The target was a bacterial CENP-V/GFA domain-containing protein. Its binding site was a patch of strands and adjoining loops, in which prolines and aromatic side chains lay among polar residues. The binder was a nanobody (VHH).

Target sequence: MAEEMLNTLTLQGSCHCGAVTLTLPSMPETATKCNCSLCRRLGVLCAYYPFGTVRIEGHPEHTVDYVWGDKSLRTVRCKICGCATHWEPIDGELGSRHGVNLNNFDPRLQELVKVRHFDGADTWTFID

Starting nanobody: ELQLVESGGGLVQAGGSLTVSCAASGRTEDAILMGWSRQAPGKERELVAGISVFGVTMYADSVKGRFTISRDNAKNTLYLQMNSLKPEDTAMYYCAAYTPAPLDPRDGDWFDYWGQGTQVTVSG

Backbone model:
Amino acid sequence: MAEEMLNTLTLQGSCHCGAVTLTLPSMPETATKCNCSLCRRLGVLCAYYPFGTVRIEGHPEHTVDYVWGDKSLRTVRCKICGCATHWEPIDGELGSRHGVNLNNFDPRLQELVKVRHFDGADTWTFID
Amino acid sequence: ELQLVESGGGLVQAGGSLTVSCAASGRTEDAILMGWSRQAPGKERELVAGISVFGVTMYADSVKGRFTISRDNAKNTLYLQMNSLKPEDTAMYYCAAYTPAPLDPRDGDWFDYWGQGTQVTVSG
Repeated sequence: MAEEMLNTLTLQGSCHCGAVTLTLPSMPETATKCNCSLCRRLGVLCAYYPFGTVRIEGHPEHTVDYVWGDKSLRTVRCKICGCATHWEPIDGELGSRHGVNLNNFDPRLQELVKVRHFDGADTWTFID
Repeated sequence: ELQLVESGGGLVQAGGSLTVSCAASGRTEDAILMGWSRQAPGKERELVAGISVFGVTMYADSVKGRFTISRDNAKNTLYLQMNSLKPEDTAMYYCAAYTPAPLDPRDGDWFDYWGQGTQVTVSG
């Protein structure tokens, strides 16, 4: 079952309306569920990659961003359907990372990743 | 195992050009990001340029507009074309690759695999 799913899974996802598409460079092994005030409201499941390694089409043309807190990151969503697509550093630089919301991908992909819970609200450490 | 071998370094006059190459062998299809770092004597290693599996290129501010990274997938070879070279570009240049590994939300290193380096010396 899992091997057959891997052979047929696509690493491409999109927002609900399709205006923003994301292509992962590799299968994610883990995903992060953060409990900080923004992440819990967005309801997101994040996979991280080196900045520039995820292909994101339709951004910035069809997206809006939100900057909050220490203003180091922008959270990005489709301006048409509202789906949270990814995070990127405001001053994106060589050596930084961006995150993608895995909920925009085939739901079976999430069955193959290990979900880890991150305490971004308080301790800035993984709980599990 | 992915292996990386650099070549093409040498002595060049300031304002000149040089291309360094990196031959990749082994599990080359696992690298989602390849790039170049450099280390001058007495200084920390710094990232210079990167190219993703999708062809997206990134550069350090100090080399933007002067350096061009490219990759020939048929030859499994990574290139760094260096133009308008300056004495401060003098360094050992390392080819590097990143393969998939668990990432966490905190900062960390991009590259997991490294070559042994090729020396570029800019006189002038």

Residues were numbered sequentially along each chain, without an antibody numbering scheme. All structures and outcomes were computed predictions, and none was confirmed by experiment. At the start, the binder's CDR1 and CDR2 gathered around target Pro25 and Thr53, while CDR3 reached from target Pro50 to Phe118 and Phe126. Each candidate was built on, and compared with, the best design so far, termed the incumbent.

The CDR3 mutation D107G left predicted binding about the same. Binder Asp107 had only grazed target Arg97, whereas the glycine formed a backbone hydrogen bond to it, as did binder Asp104. Binder Leu103 and Trp110 also gained packing. These additions brought no evident advantage, and the starting design remained the incumbent.

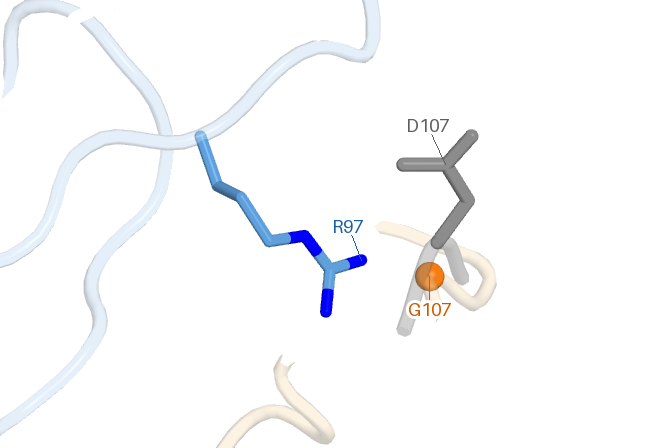
D107G is shown beside target Arg97, with the old side chain in gray, the new residue in orange and the target in blue. In every panel, a dashed line is a polar contact in that particular model; the discussion ignores those that don't recur across predictions.

With P100S, also in CDR3, the candidate was expected to be a stronger binder and became the incumbent. The proline had rested on target Ser26, while the serine only brushed Ser26 and Glu29. Elsewhere, binder Asp104 gained a backbone hydrogen bond to target Arg97, binder Met58 replaced Trp110 against target Leu94, and binder Leu103 left target Tyr48. Since serine itself touched so little, the benefit may have come from releasing proline's constraint on the loop.

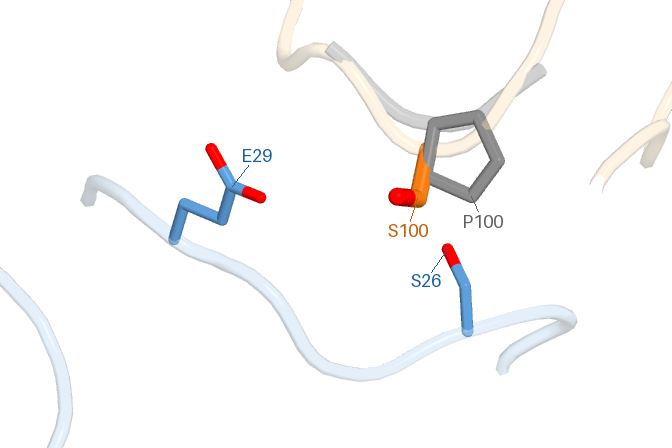
P100S is shown with target Ser26 and Glu29.

Combining V53Y in CDR2 with L103Y in CDR3 was expected to give a far weaker binder. Binder Val53 had lightly touched target Pro25, and binder Leu103 had sat against target Pro50. The candidate could not be placed reliably on the target. Either tyrosine may have been too bulky, but their effects could not be separated.

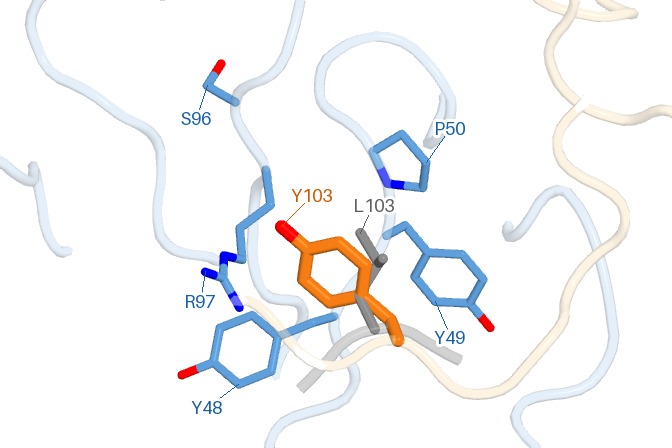
L103Y is shown with target Tyr48, Tyr49, Pro50, Ser96 and Arg97, the candidate overlaid on the incumbent's pose.

R106S in CDR3 made no appreciable difference to predicted binding and was not retained. The arginine had skimmed target Phe118, Trp124 and Thr125, and the serine made no consistent contact, suggesting that those glancing interactions contributed little.

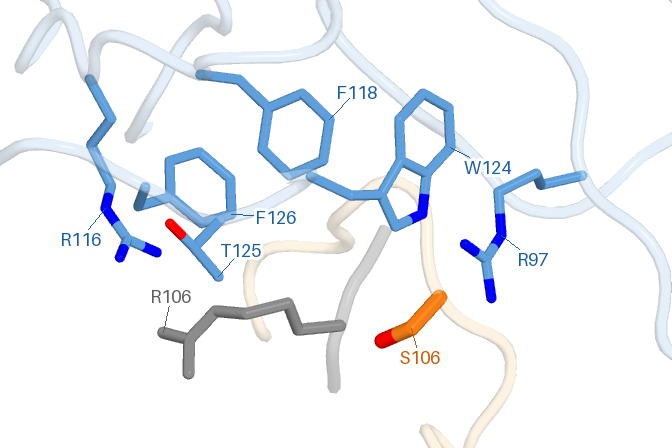
R106S is shown near target Arg97, Arg116, Phe118, Trp124, Thr125 and Phe126.

The candidate carrying I32L in CDR1 and V53M in CDR2 was expected to be a much weaker binder. Both original residues had bordered target Pro25, the isoleucine closely and the valine loosely, and no dependable binding arrangement emerged after their replacement. Both mutations preserved hydrophobicity, so shape probably mattered at one or both positions.

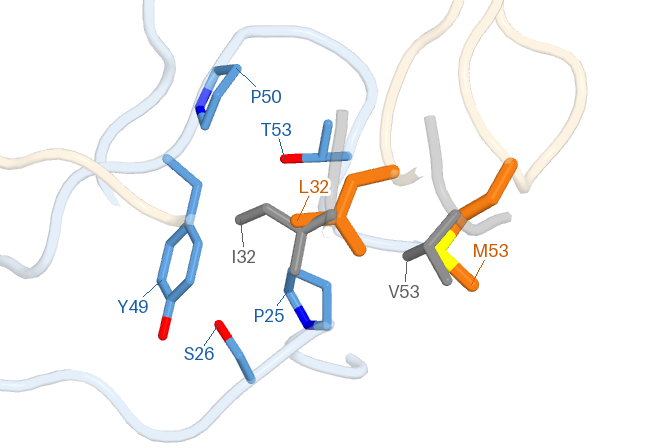
I32L and V53M are shown with target Pro25, Ser26, Tyr49, Pro50 and Thr53.

I32M alone was expected to yield a weaker binder. Methionine still packed against target Pro25, but binder Leu33, Phe54 and Pro105 lost their contacts with target Thr53, Pro25 and Phe118, respectively. The flexible, unbranched side chain may have altered how the whole nanobody sat.

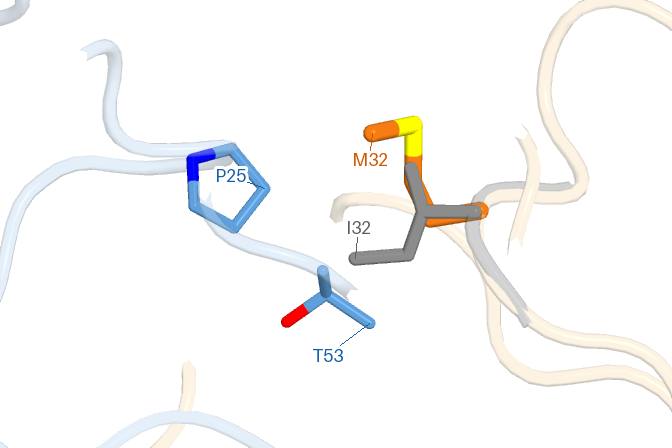
I32M is shown with target Pro25 and Thr53, the incumbent overlaid on the candidate's pose.

After F54Q in CDR2, the nanobody was expected to be a far weaker binder. The phenylalanine had covered target Thr23, Leu24, Pro25, Thr53 and Arg55. Glutamine kept only Thr53 and Arg55, adding a hydrogen bond to the latter. That polar interaction apparently could not replace a broad, nonpolar ring spanning separate segments of the target.

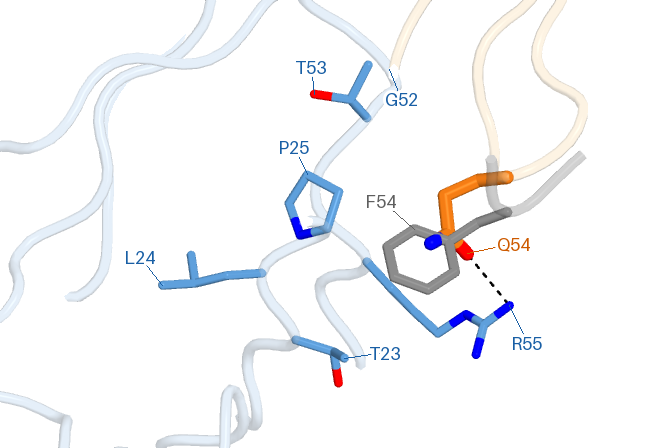
F54Q is shown with target Thr23, Leu24, Pro25, Gly52, Thr53 and Arg55.

The CDR1 mutation I32T was expected to make a weaker binder. Threonine retained the contact with target Pro25, but binder Phe54 lost its own, even as binder Trp110 regained target Leu94. Threonine is branched like isoleucine yet smaller and more polar, and it plausibly suited the nonpolar proline ring less well.

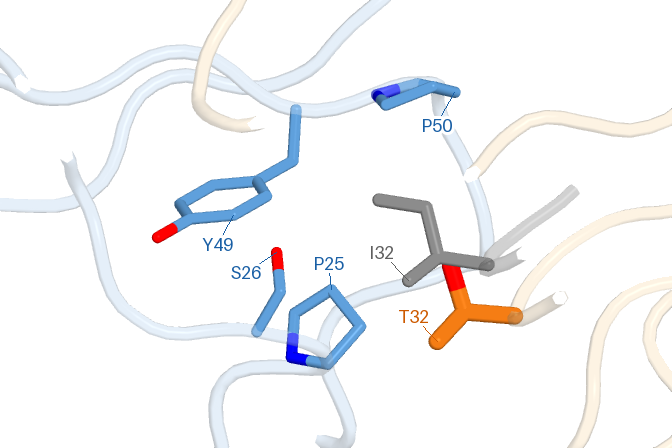
I32T is shown with target Pro25, Ser26, Tyr49 and Pro50.

Pairing L33V in CDR1 with L103V in CDR3 gave a candidate expected to be a much weaker binder. Both leucines had lain against target Pro50, with binder Leu33 also meeting target Thr53. The candidate's placement was uncertain. The shorter valines may have failed to reach this surface, although neither was tested alone.

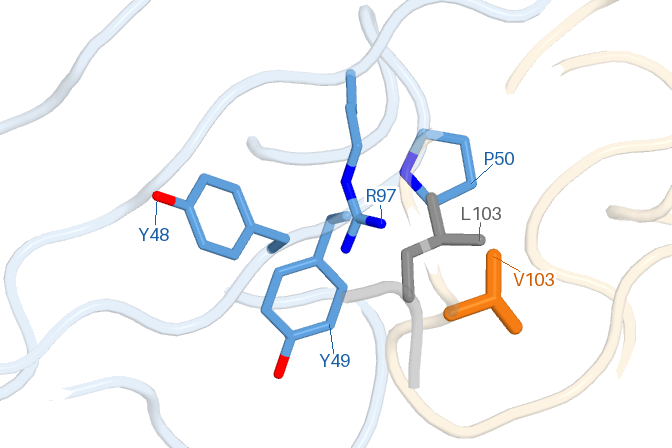
L103V is shown with target Tyr48, Tyr49, Pro50 and Arg97.

L33T in CDR1 together with Y98L in CDR3 was expected to produce a far weaker binder. Binder Leu33 and Tyr98 had both contacted target Pro50, and the altered nanobody found no well-defined position. Loss of Leu33 was shared with the preceding candidate, which suggested, without establishing, a need for that leucine.

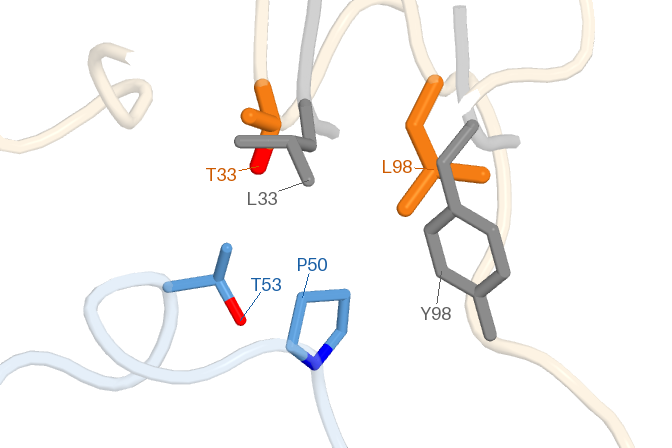
L33T and Y98L are shown with target Pro50 and Thr53.

With M58R in CDR2, a weaker binder was expected. Arginine packed against target Phe51 and Leu94 just as methionine had, while binder Pro105 lost target Phe118. The local contacts did not explain the decline, though placing a charge against hydrophobic side chains may have been costly.

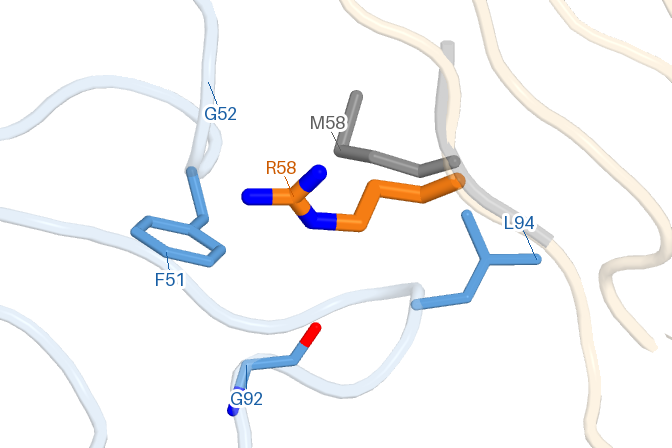
M58R is shown with target Phe51, Gly52, Gly92 and Leu94.

The combination of I32E in CDR1 and L103I in CDR3 was expected to be a much weaker binder. The original residues had packed against target Pro25 and Pro50, respectively, and the new complex was too uncertain for contacts to be assigned. A carboxylate beside the first proline, altered branching beside the second, or both could have been responsible.

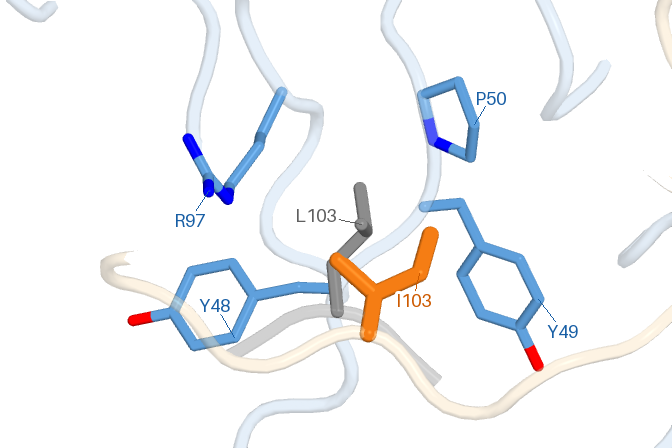
L103I is shown with target Tyr48, Tyr49, Pro50 and Arg97.

D104R, a charge reversal in CDR3, was expected to leave the nanobody a weaker binder. In the incumbent, Asp104 had formed a salt bridge with target Arg116, made a backbone hydrogen bond to target Arg97 and leaned on target Phe126. The new arginine held no stable contact, and binder Pro105 lost target Phe118. Repulsion from the target's arginines was a likely cause.

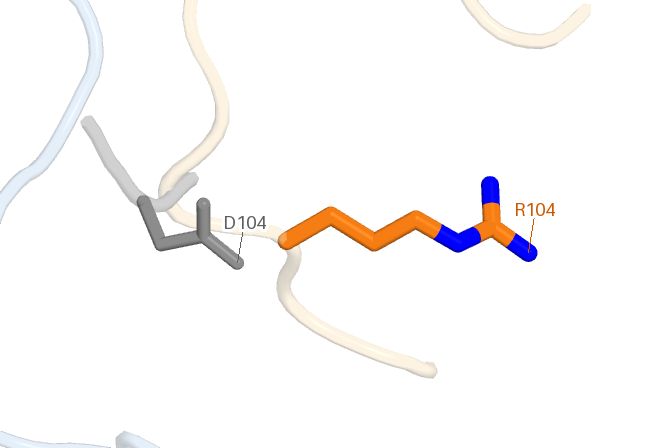
D104R is shown with the incumbent overlaid on the candidate's pose and no target residue near enough to draw.

The CDR3 mutation Y98T was expected to give a stronger binder, and it joined P100S in the incumbent. Tyrosine had packed against target Pro50, which threonine scarcely reached. However, binder Ala101 gained target Tyr49, and binder Pro102 gained target Pro28 and Ala47. Removing the ring may have let the loop settle more closely. Whether leucine could do the same remained unknown, because Y98L had been tried only with L33T.

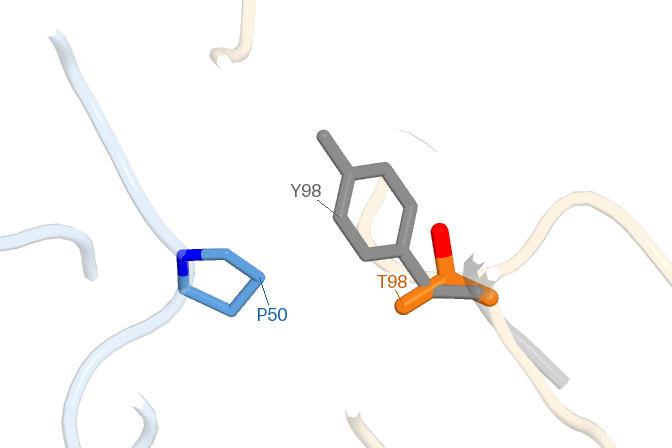
Y98T is shown with target Pro50.

With I32F in CDR1 and R106I in CDR3, the candidate was expected to be a stronger binder, and both mutations were kept. Where binder Ile32 had packed only against target Pro25, phenylalanine also reached Ser26, Tyr49 and Pro50. Binder Arg106 had by then been resting on target Phe118, Trp124 and Phe126, and isoleucine retained both phenylalanines. Binder Ala101 gained a main-chain hydrogen bond with target Glu29. In exchange, binder Ser52 lost a hydrogen bond to the backbone of target Gly52, and binder Phe54 withdrew from target Thr53 and Val54. The wider aromatic coverage and a nonpolar partner for the target's rings were both plausible benefits, but neither mutation was isolated.

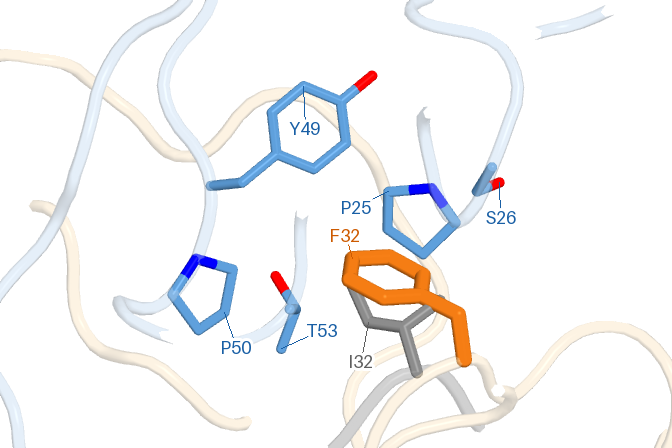
I32F is shown with target Pro25, Ser26, Tyr49, Pro50 and Thr53.

The best design overall carried I32F, Y98T, P100S and R106I, and was expected to be a far stronger binder than the starting nanobody. Its interface was predicted with confidence.

Final nanobody: ELQLVESGGGLVQAGGSLTVSCAASGRTEDAFLMGWSRQAPGKERELVAGISVFGVTMYADSVKGRFTISRDNAKNTLYLQMNSLKPEDTAMYYCAATTSAPLDPIDGDWFDYWGQGTQVTVSG

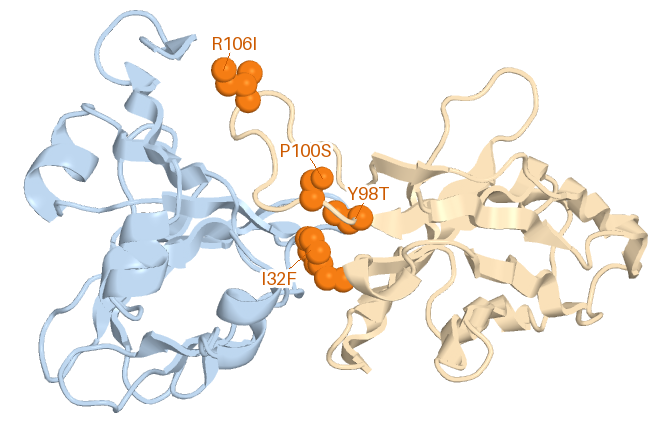
The final complex is shown with the target in pale blue, the binder in pale orange and the mutated side chains as orange spheres.

Taken together, the predictions favored nonpolar coverage of target Pro25 and Pro50, supplied by aromatic rings at binder positions 32 and 54 and leucines at 33 and 103. Support for Phe54 was direct, whereas that for Phe32, the leucines and a compact Val53 came from paired mutations. Binder Leu103 also formed a main-chain hydrogen bond with target Tyr48. Binder Trp110, never varied, lay against target Pro50, Leu94 and Gly95, while binder Pro105 and Ile106 met the aromatic patch around target Phe126.

The predictions further favored aspartate over arginine at binder position 104, near the target's arginines, and methionine over arginine at 58. Small polar residues were preferred at 98 and 100, apparently because they let neighboring CDR3 residues engage, while the single mutations at 106 and 107 mattered little. The changes to avoid were glutamine at 54, methionine or threonine at 32, positive charge at 58 or 104 and, less certainly, enlarging Val53 or reshaping Leu33 or Leu103.